# Side-chain replacements in an antibody Fv modelled against a Neolewinella dehydratase

The surface covered by this antibody Fv lies on beta-hydroxyacyl-ACP dehydratase from Neolewinella, and the sequence used may represent a single domain of that protein. It is assembled from helices, strands and loops, and mixes aliphatic and aromatic side chains with polar and charged groups. All structures and binding effects described here are inferred by computation, not observed in experiments.

Target sequence: MHFINTLFTVKSQTLSAAGGNFLLAINAAHPIYRGHFPDNPITPGVCSLEIITQLAAAHYSGLEKPVEVESIKYLGFVNPLQTPEVTVEISISNLGGEDWRLRGTLSADQKPAVKMVAKYRVTSPTVNLKYHD

Starting design: VH: DVQLQESGPSLVKPSQTLSLTCSVTGDYWAWAQDSWIRKFPGNRLEYMGYVLVHIVGMYNPSLKSRISITRDTSKNQYYLDLNSVTTEDTATYYCANAVHWYWGQGTLVTVSA VL: DIVLTQSPATLSVTPGNSVSLSCRASQSAASAGHWYQQKSHESPRLLIKFIHNTWSGIPSRFSGSGSGTDFTLSINSVETEDFGMYFCQQANWKRATFGGGTKLEIK

Predicted structure:
């Protein structure tokens, strides 16, 4: 996962069929922070959306691309110098048939910074266990 | 450090599809928010929509049935297609990148019978 | 979508005086309010991001204040280079929207 390995690094994770929890370290030296004041870098909110969707795509077969993003809320700043680690929680639920909903939250210092809700069309999402060995 | 440049026709007939290209140079990441924005006569800005790598197009509801934004990372380009244009679509069209907060120079498109 | 209402539509000012431009949102933009300047024949230029944060290279006479429902761009001691259009933007909802603009012109 290129974005995960360049801006975010997964430190730990817990997965189930219904969702996952992830601890991520932020690369504060990433070029995306170029142009910020040295002591006040701000992670762009779209990067938080992308990491949520990339974690879903990496760990649940069939969740590569949402068919619709139903809700996005930008609730706070993510400054990697103040919060060098963030958490992501995702949950997935069936809406009927092949329609599935993902809810994702990225939190800094235990406060939600970005929340999203997305819809997917998937026959049956399954947990990828390829990170064992 | 990022440069964006719009290209495409300056004149389009009503009912046709307006197709524009944004060419990107410099430090450009696939995670960029590839956006299109237009400015109407009278200085009103409208955010048309954007696309990300793993998120389908996020479009202004007023345009959702007519708009498509797509990207080709191998060419460092992204595209606007606006179907069924009318004279009300006459505007200066900008590509923009919210991750870097840069805008292209803009291209005037006139829709005229 | 969140509707942004900018006021005033036009603001005439003598250089050296200070002004404030208002942006009111129909729903809270939380922290995702931004300000742009557009001079004649130029592309828009980011001034303030996230309500309070002046972008790199922007003169210190520009500042932002307020909240996600009502945020303000202040220009302390307007200079002749500052005349032009100013737009607020919100990006808290799933798509961004712009205010109608404020024209800053010489009195």
């Amino acid at each position: 996962m290129h974005f995960i390995n360049t801006l975010f690094t997964v430190k730990s994770q817990t997965l189930s069929a219904a969702g996952g929890n992830f601890l991520l370290a932020i690369n504060a030296a990433h070029p995306i922070y170029r142009g910020h004041f040295p002591d006040n870098p701000i992670t762009p909110g779209v990067c938080s959306l992308e990491i949520i969707t990339q974690l879903a795509a990496a760990h649940y077969s069939g969740l590569e691309k949402p068919v619709e993003v139903e809700s996005i809320k930008y609730l706070g700043f993510v400054n990697p110098l103040q919060t060098p680690e963030v958490t992501v929680e995702i949950s997935i639920s069936n809406l009927g048939g092949e329609d599935w909903r993902l809810r994702g939250t990225l939190s800094a210092d235990q406060k939600p910074a970005v929340k999203m809700v997305a819809k997917y069309r998937v026959t049956s999402p399954t947990v990828n266990l390829k990170y064992h060995d | 450090d990022v440069q964006l440049q719009e290209s495409g026709p300056s004149l389009v007939k009503p009912s046709q599809t307006l197709s524009l290209t944004c060419s990107v140079t410099g430090d450009y990441w696939a995670w960029a928010q590839d956006s299109w924005i237009r400015k109407f006569p009278g200085n009103r800005l409208e955010y048309m929509g954007y696309v990300l790598v793993h998120i389908v197009g996020m479009y202004n509801p007023s345009l959702k049935s007519r708009i498509s934004i797509t990207r080709d990372t191998s060419k460092n380009q992204y595209y606007l297609d606006l179907n069924s244009v009318t004279t009300e679509d006459t505007a200066t069209y900008y590509c923009a990148n919210a991750v870097h907060w840069y805008w292209g120079q803009g291209t005037l498109v006139t829709v005229s019978a | 979508d969140i509707v942004l209402t900018q006021s005033p539509a036009t603001l005439s000012v003598t250089p050296g005086n200070s002004v404030s431009l208002s942006c009111r949102a129909s729903q809270s933009a939380a922290s995702a309010g931004h300000w742009y300047q557009q001079k004649s024949h130029e592309s828009p230029r980011l001034l303030i991001k996230f309500i309070h944060n002046t972008w790199s290279g922007i003169p210190s006479r520009f500042s932002g204040s307020g909240s996600g429902t009502d945020f303000t761009l202040s220009i302390n001691s307007v200079e002749t280079e500052d005349f032009g259009m100013y737009f607020c933007q919100q990006a808290n909802w799933k798509r961004a929207t712009f205010g109608g603009g404020t024209k800053l012109e010489i009195k």

Residues are numbered sequentially along each chain, without an antibody numbering scheme. Binder residues carry the prefix VH or VL, and unprefixed residues belong to the target. Each mutant is made from, and compared with, the best design so far, called the incumbent.

## 1. VL A32Q

The replacement VL A32Q, in CDR-L1, is expected to help, and the mutant becomes the incumbent. The starting design cannot be placed reliably on the target, so the alanine has no contacts to compare. The glutamine just reaches Tyr74. Its greater length may help the loop meet the target strand, but so light a contact hardly explains the gain.

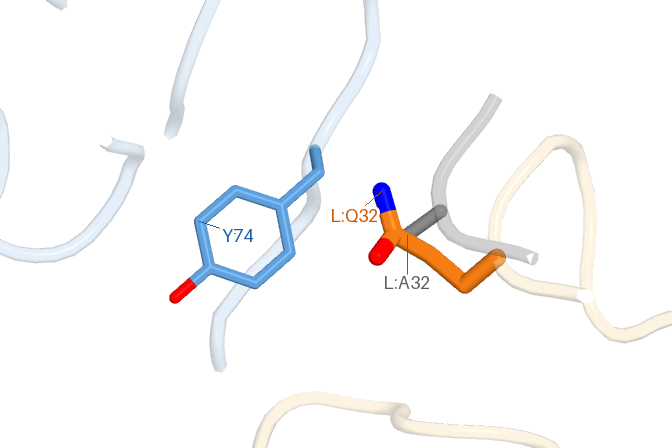
VL A32Q beside target Tyr74, with the old side chain in gray, the new one in orange and the target in blue. These views use one predicted model apiece and draw its polar contacts as dashes; the text goes by what most predictions agree on, which may be fewer bonds.

## 2. VH H54K and V56M

Combining VH H54K and V56M in CDR-H2 reduces predicted binding, and the incumbent stays. VH His54 forms a hydrogen bond to Glu50, whereas the lysine only grazes that glutamate despite its complementary charge. VH Met56 keeps the valine's contact with Pro66 and adds Val69, while VH Trp29 gains Asn5. Loss of the hydrogen bond may outweigh the added packing, although neither replacement is tested alone.

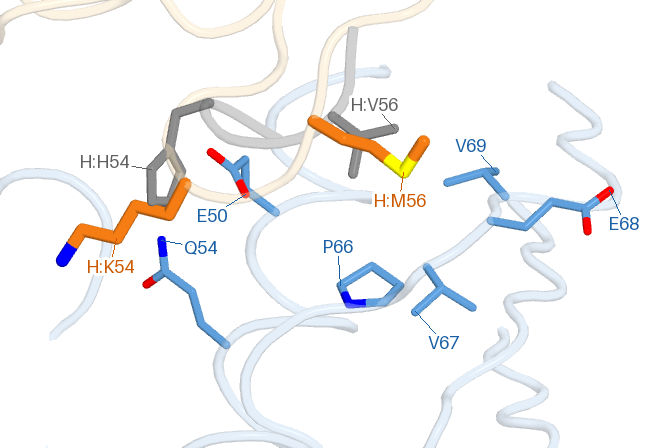
VH H54K and V56M, with target Glu50, Gln54 and Pro66 through Val69.

## 3. VH L52G and V53L

With VH L52G and V53L, also in CDR-H2, predicted binding is greatly reduced, and the pair is discarded. In the incumbent, VH Leu52 rests against Leu49 and VH Val53 against Glu50, on a target helix. The mutant has no dependable placement. Glycine removes a hydrophobic side chain and loosens the backbone, which could undermine this loop, but the larger residue next door may also contribute.

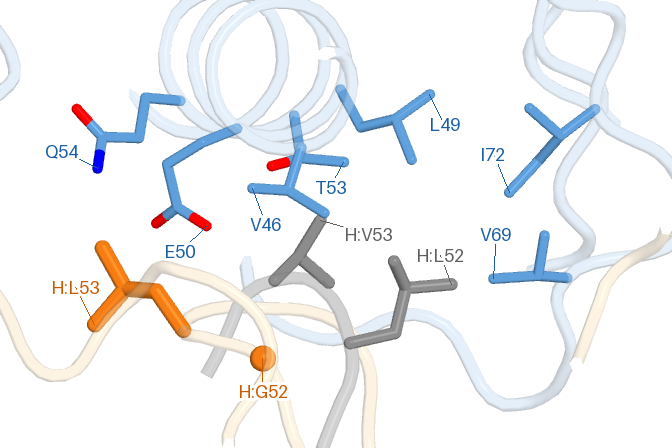
VH L52G and V53L laid onto the earlier design's pose, with target residues including Val46, Leu49 and Glu50.

## 4. VH I55L

VH I55L leaves predicted binding essentially unchanged and is not adopted. The CDR-H2 isoleucine lies against Lys65 and Pro66 in a target loop, while leucine retains only a glancing contact with Lys65. The isomers share their size and hydrophobicity, and the exact fit against this loop appears to matter little.

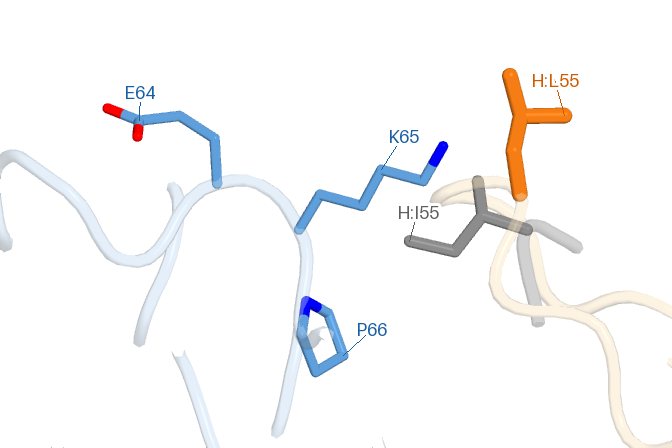
VH I55L, with target Glu64, Lys65 and Pro66.

## 5. VH W31F

In CDR-H1, VH W31F is expected to make little difference, so the tryptophan remains. Its indole packs against Ile4, whereas the smaller phenyl ring merely brushes Glu50. This tolerance suggests that the contact with Ile4 is not a major support of the interface.

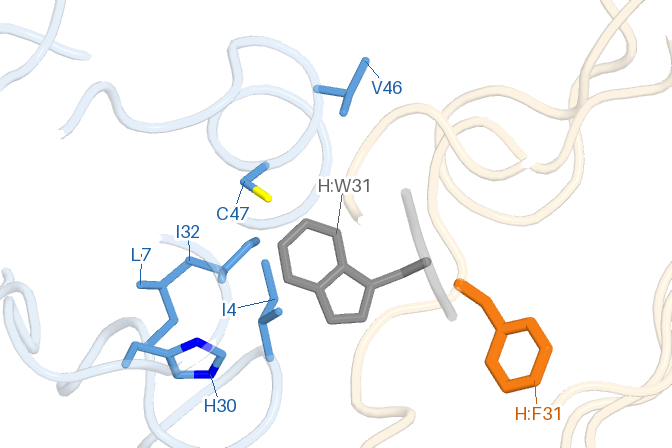
VH W31F among target Ile4, Leu7, His30, Ile32, Val46 and Cys47.

## 6. VL F50R

The CDR-L2 replacement VL F50R is expected to hurt, and it is not kept. VL Phe50 sits against Ile42 and Phe77, a hydrophobic patch formed by target loops. With arginine, the Fv can no longer be positioned with confidence. A flexible, charged side chain is probably a poor substitute for a phenyl ring on this nonpolar surface.

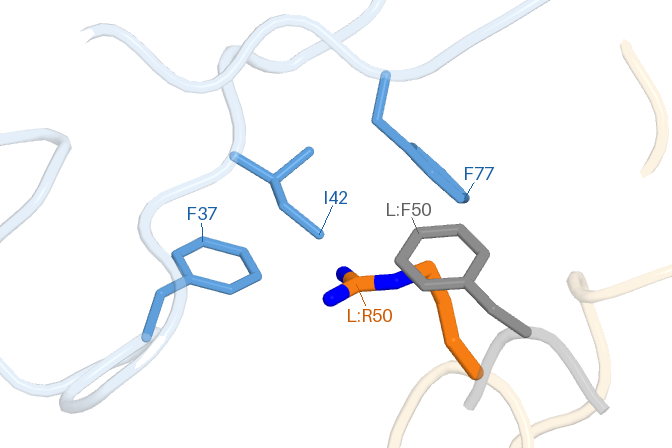
VL F50R, with target Phe37, Ile42 and Phe77.

## 7. VH I55Y

Predicted binding is reduced by VH I55Y, and the incumbent stands. The isoleucine's packing against Lys65 and Pro66 gives way to an uncertain binding orientation. Since leucine is tolerated here even with less contact, the likelier difficulty is the bulk or polarity of the tyrosine.

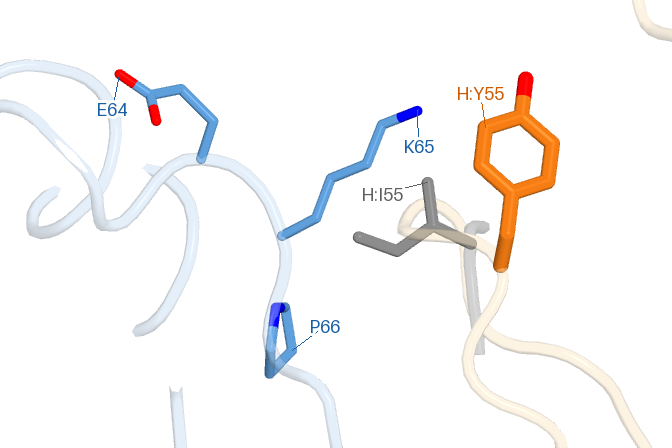
VH I55Y, with target Glu64, Lys65 and Pro66.

## 8. VH V99D and VL W93S

Together, VH V99D in CDR-H3 and VL W93S in CDR-L3 improve predicted binding, and both are carried forward. VH Val99 has no consistent target contact, and the aspartate lightly touches Pro44. VL Trp93 lies along Val69, Glu70, Ser71 and Ile72 and hydrogen-bonds to the Ile72 backbone, whereas serine only skims Tyr74. Elsewhere, VH Leu52 gains packing against Val46, and VL Lys94 against Ile72.

The improvement thus accompanies the loss of an extensive aromatic contact. Removing the indole may let neighbouring residues settle more favorably, but its effect cannot be separated from that of the aspartate.

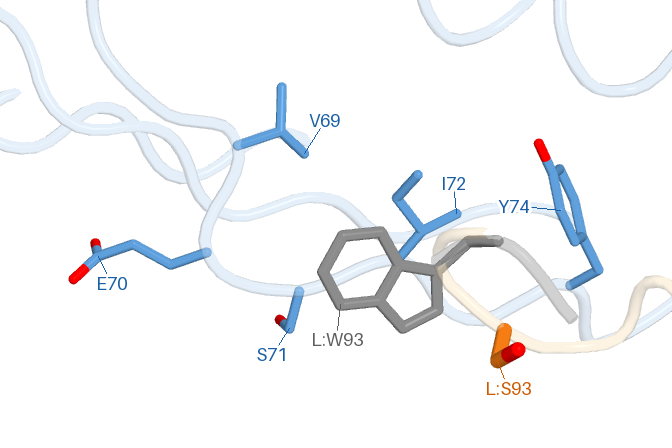
VL W93S, with target Val69 through Ile72 and Tyr74.

## 9. VL W55E

The mutant carrying VL W55E in CDR-L2 has reduced predicted binding and is set aside. The tryptophan packs against His36 and Phe37, rings that the glutamate scarcely reaches. VL Asn92 gains a hydrogen bond to the Tyr74 backbone, but VH His54 loses its hydrogen bond to Gln54 and the one from its backbone to Glu50. A broad aromatic face seems to suit this target loop better than a carboxylate, with consequences that extend to VH.

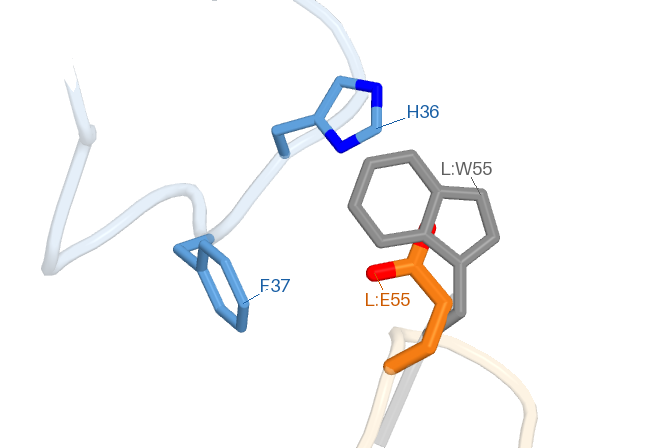
VL W55E, with target His36 and Phe37.

## 10. VH H54Y and VL A91N

VH H54Y with VL A91N is expected to help, and this mutant becomes the incumbent. VH His54 hydrogen-bonds to Glu50 and Gln54 and packs against the latter. Tyrosine trades those bonds for broader packing across Thr53, Gln54 and Ala57 on the helix and Glu64 in a loop. In CDR-L3, VL Asn91 touches Tyr74 as faintly as the alanine does. VH Trp29 also gains packing against target Ile32, and VH Asp99 against Pro44.

Coverage of the helix by a larger ring is a plausible explanation, and one that the earlier lysine could not provide. A contribution from the asparagine nevertheless remains possible.

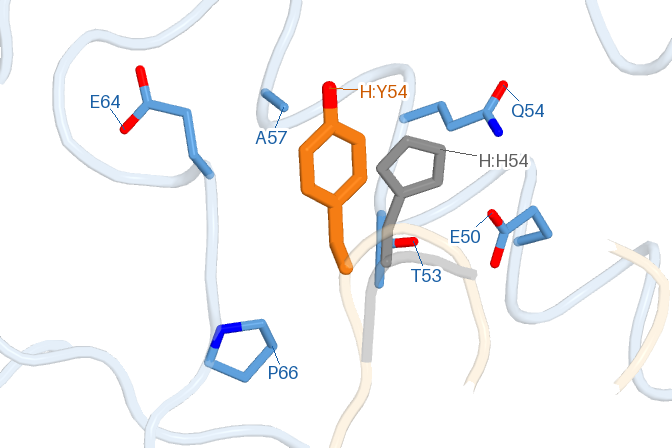
VH H54Y, with target Glu50, Thr53, Gln54, Ala57, Glu64 and Pro66.

## 11. VL K49R

Predicted binding is about the same after the framework replacement VL K49R, so lysine is retained. The lysine makes no persistent contact, while arginine reaches His36 and Ile42. In addition, VH Asp27 packs against Pro31, and VH Asp99 hydrogen-bonds to the backbones of Gly45 and Val46. These additions would suggest a gain, and the contacts do not explain its absence.

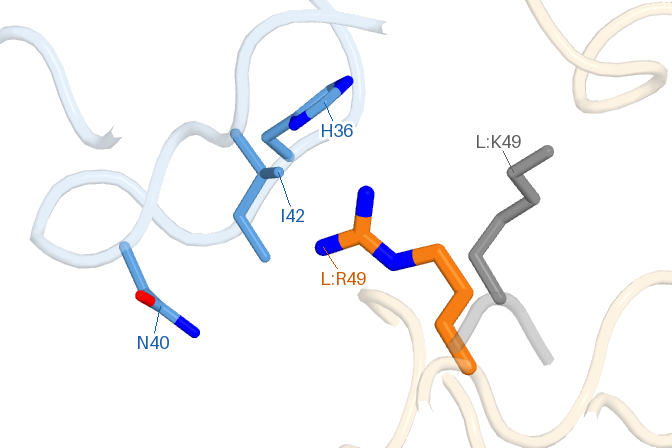
VL K49R, with target His36, Asn40 and Ile42.

## 12. VH A32I

VH A32I, in CDR-H1, improves predicted binding and passes into the incumbent. The alanine has no stable contact with the target, whereas isoleucine nestles against target Phe3, Ile32 and Cys47, all in helices. As the only replacement, it can be credited with the gain. The larger, branched side chain probably buries nonpolar surface that a methyl group cannot reach.

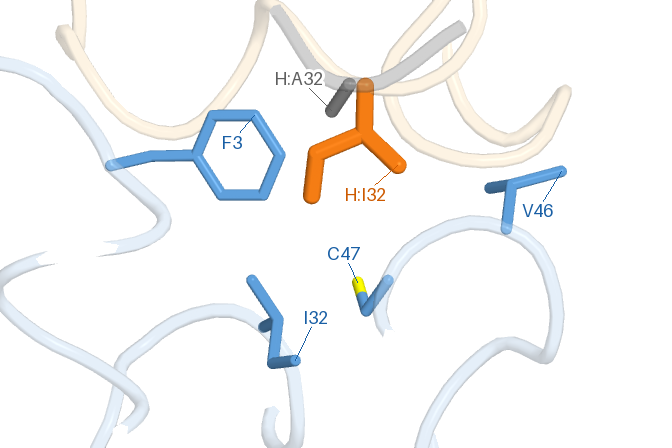
VH A32I, with target Phe3, Ile32, Val46 and Cys47.

## 13. VH W29I and L52T

Pairing VH W29I with VH L52T is expected to hurt severely, and neither is kept. In CDR-H1, VH Trp29 covers target His30, Pro31 and Ile32, of which isoleucine retains only the last. VH Leu52 packs against Val46, Leu49 and Glu50, while threonine instead hydrogen-bonds to Glu50. VH Tyr28 gains Pro31, but VH Trp101 loses Arg34 and Gly35. The new interactions apparently cannot make up for the lost packing, although the share of each replacement is unresolved.

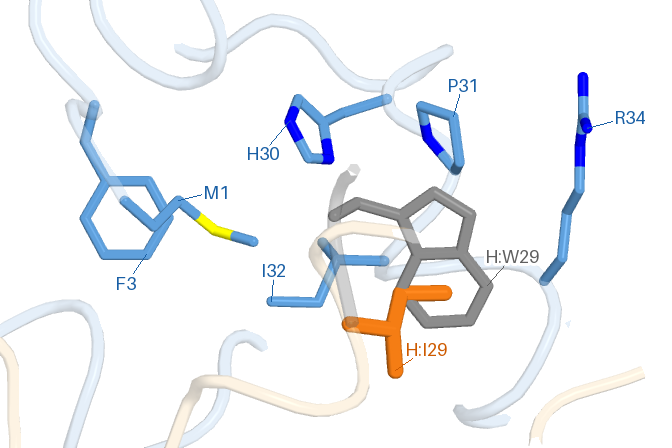
VH W29I, with target residues including His30, Pro31, Ile32 and Arg34.

## 14. VH L52D

On its own, VH L52D greatly reduces predicted binding, and the leucine stays. Aspartate gives up Val46 and Leu49 but remains against Glu50, bringing negative charges close together. VH Val53 loses its backbone hydrogen bond to Glu50 and VH Ile55 its packing against Thr53, while VH Tyr28 gains Met1. Repulsion probably adds to the penalty, but the mutants containing glycine or threonine here also fare very poorly. Their shared feature is removal of leucine's hydrophobic side chain.

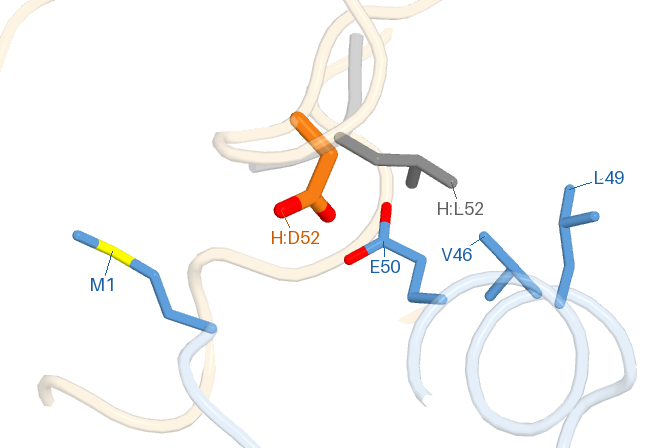
VH L52D, with target Met1, Val46, Leu49 and Glu50.

## The final design and the preferences of the target

The best design overall is mutant 12, which carries VH A32I, H54Y and V99D together with VL A32Q, A91N and W93S. Its predicted binding is greatly improved over the start, and its interface is modelled with confidence.

Final design: VH: DVQLQESGPSLVKPSQTLSLTCSVTGDYWAWIQDSWIRKFPGNRLEYMGYVLVYIVGMYNPSLKSRISITRDTSKNQYYLDLNSVTTEDTATYYCANADHWYWGQGTLVTVSA VL: DIVLTQSPATLSVTPGNSVSLSCRASQSAASQGHWYQQKSHESPRLLIKFIHNTWSGIPSRFSGSGSGTDFTLSINSVETEDFGMYFCQQNNSKRATFGGGTKLEIK

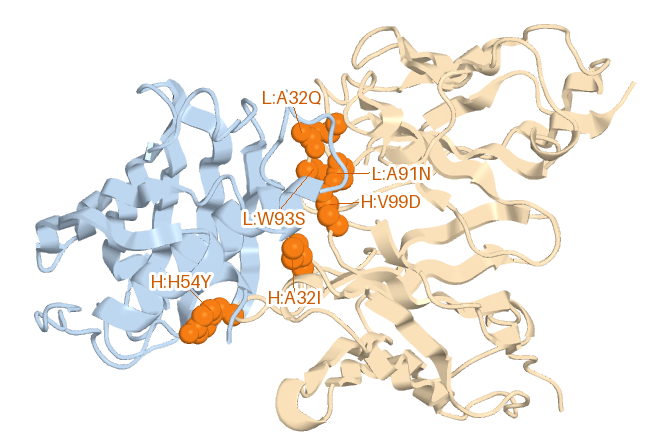
The whole final complex, with the target in pale blue, the binder in pale orange and the side chains that differ from the start as orange spheres.

On the target's helices, the predictions favor hydrophobic and aromatic side chains from VH. The clearest cases are aliphatic: VH Leu52 against Val46, Leu49 and Glu50, and VH Ile32 against target Phe3, Ile32 and Cys47. VH position 55 accepts isoleucine or leucine. Large rings at VH Trp29 and VH Tyr54 also appear favorable, though that evidence comes from paired replacements.

On the target's loops, the predictions favor aromatic residues in CDR-L2, with VL Phe50 against Ile42 and Phe77, and VL Trp55 against Gly35 and His36. Glutamine is preferred to alanine at VL position 32, beside Tyr74, while VL Ser93 and VH Asp99 are supported only as a pair.

The replacements to avoid, according to these predictions, put charge in place of the CDR-L2 aromatics, a small, polar or acidic residue at VH position 52, or tyrosine at VH position 55. Added contacts alone do not ensure better predicted binding, which benefits most clearly when nonpolar patches meet nonpolar side chains of suitable size.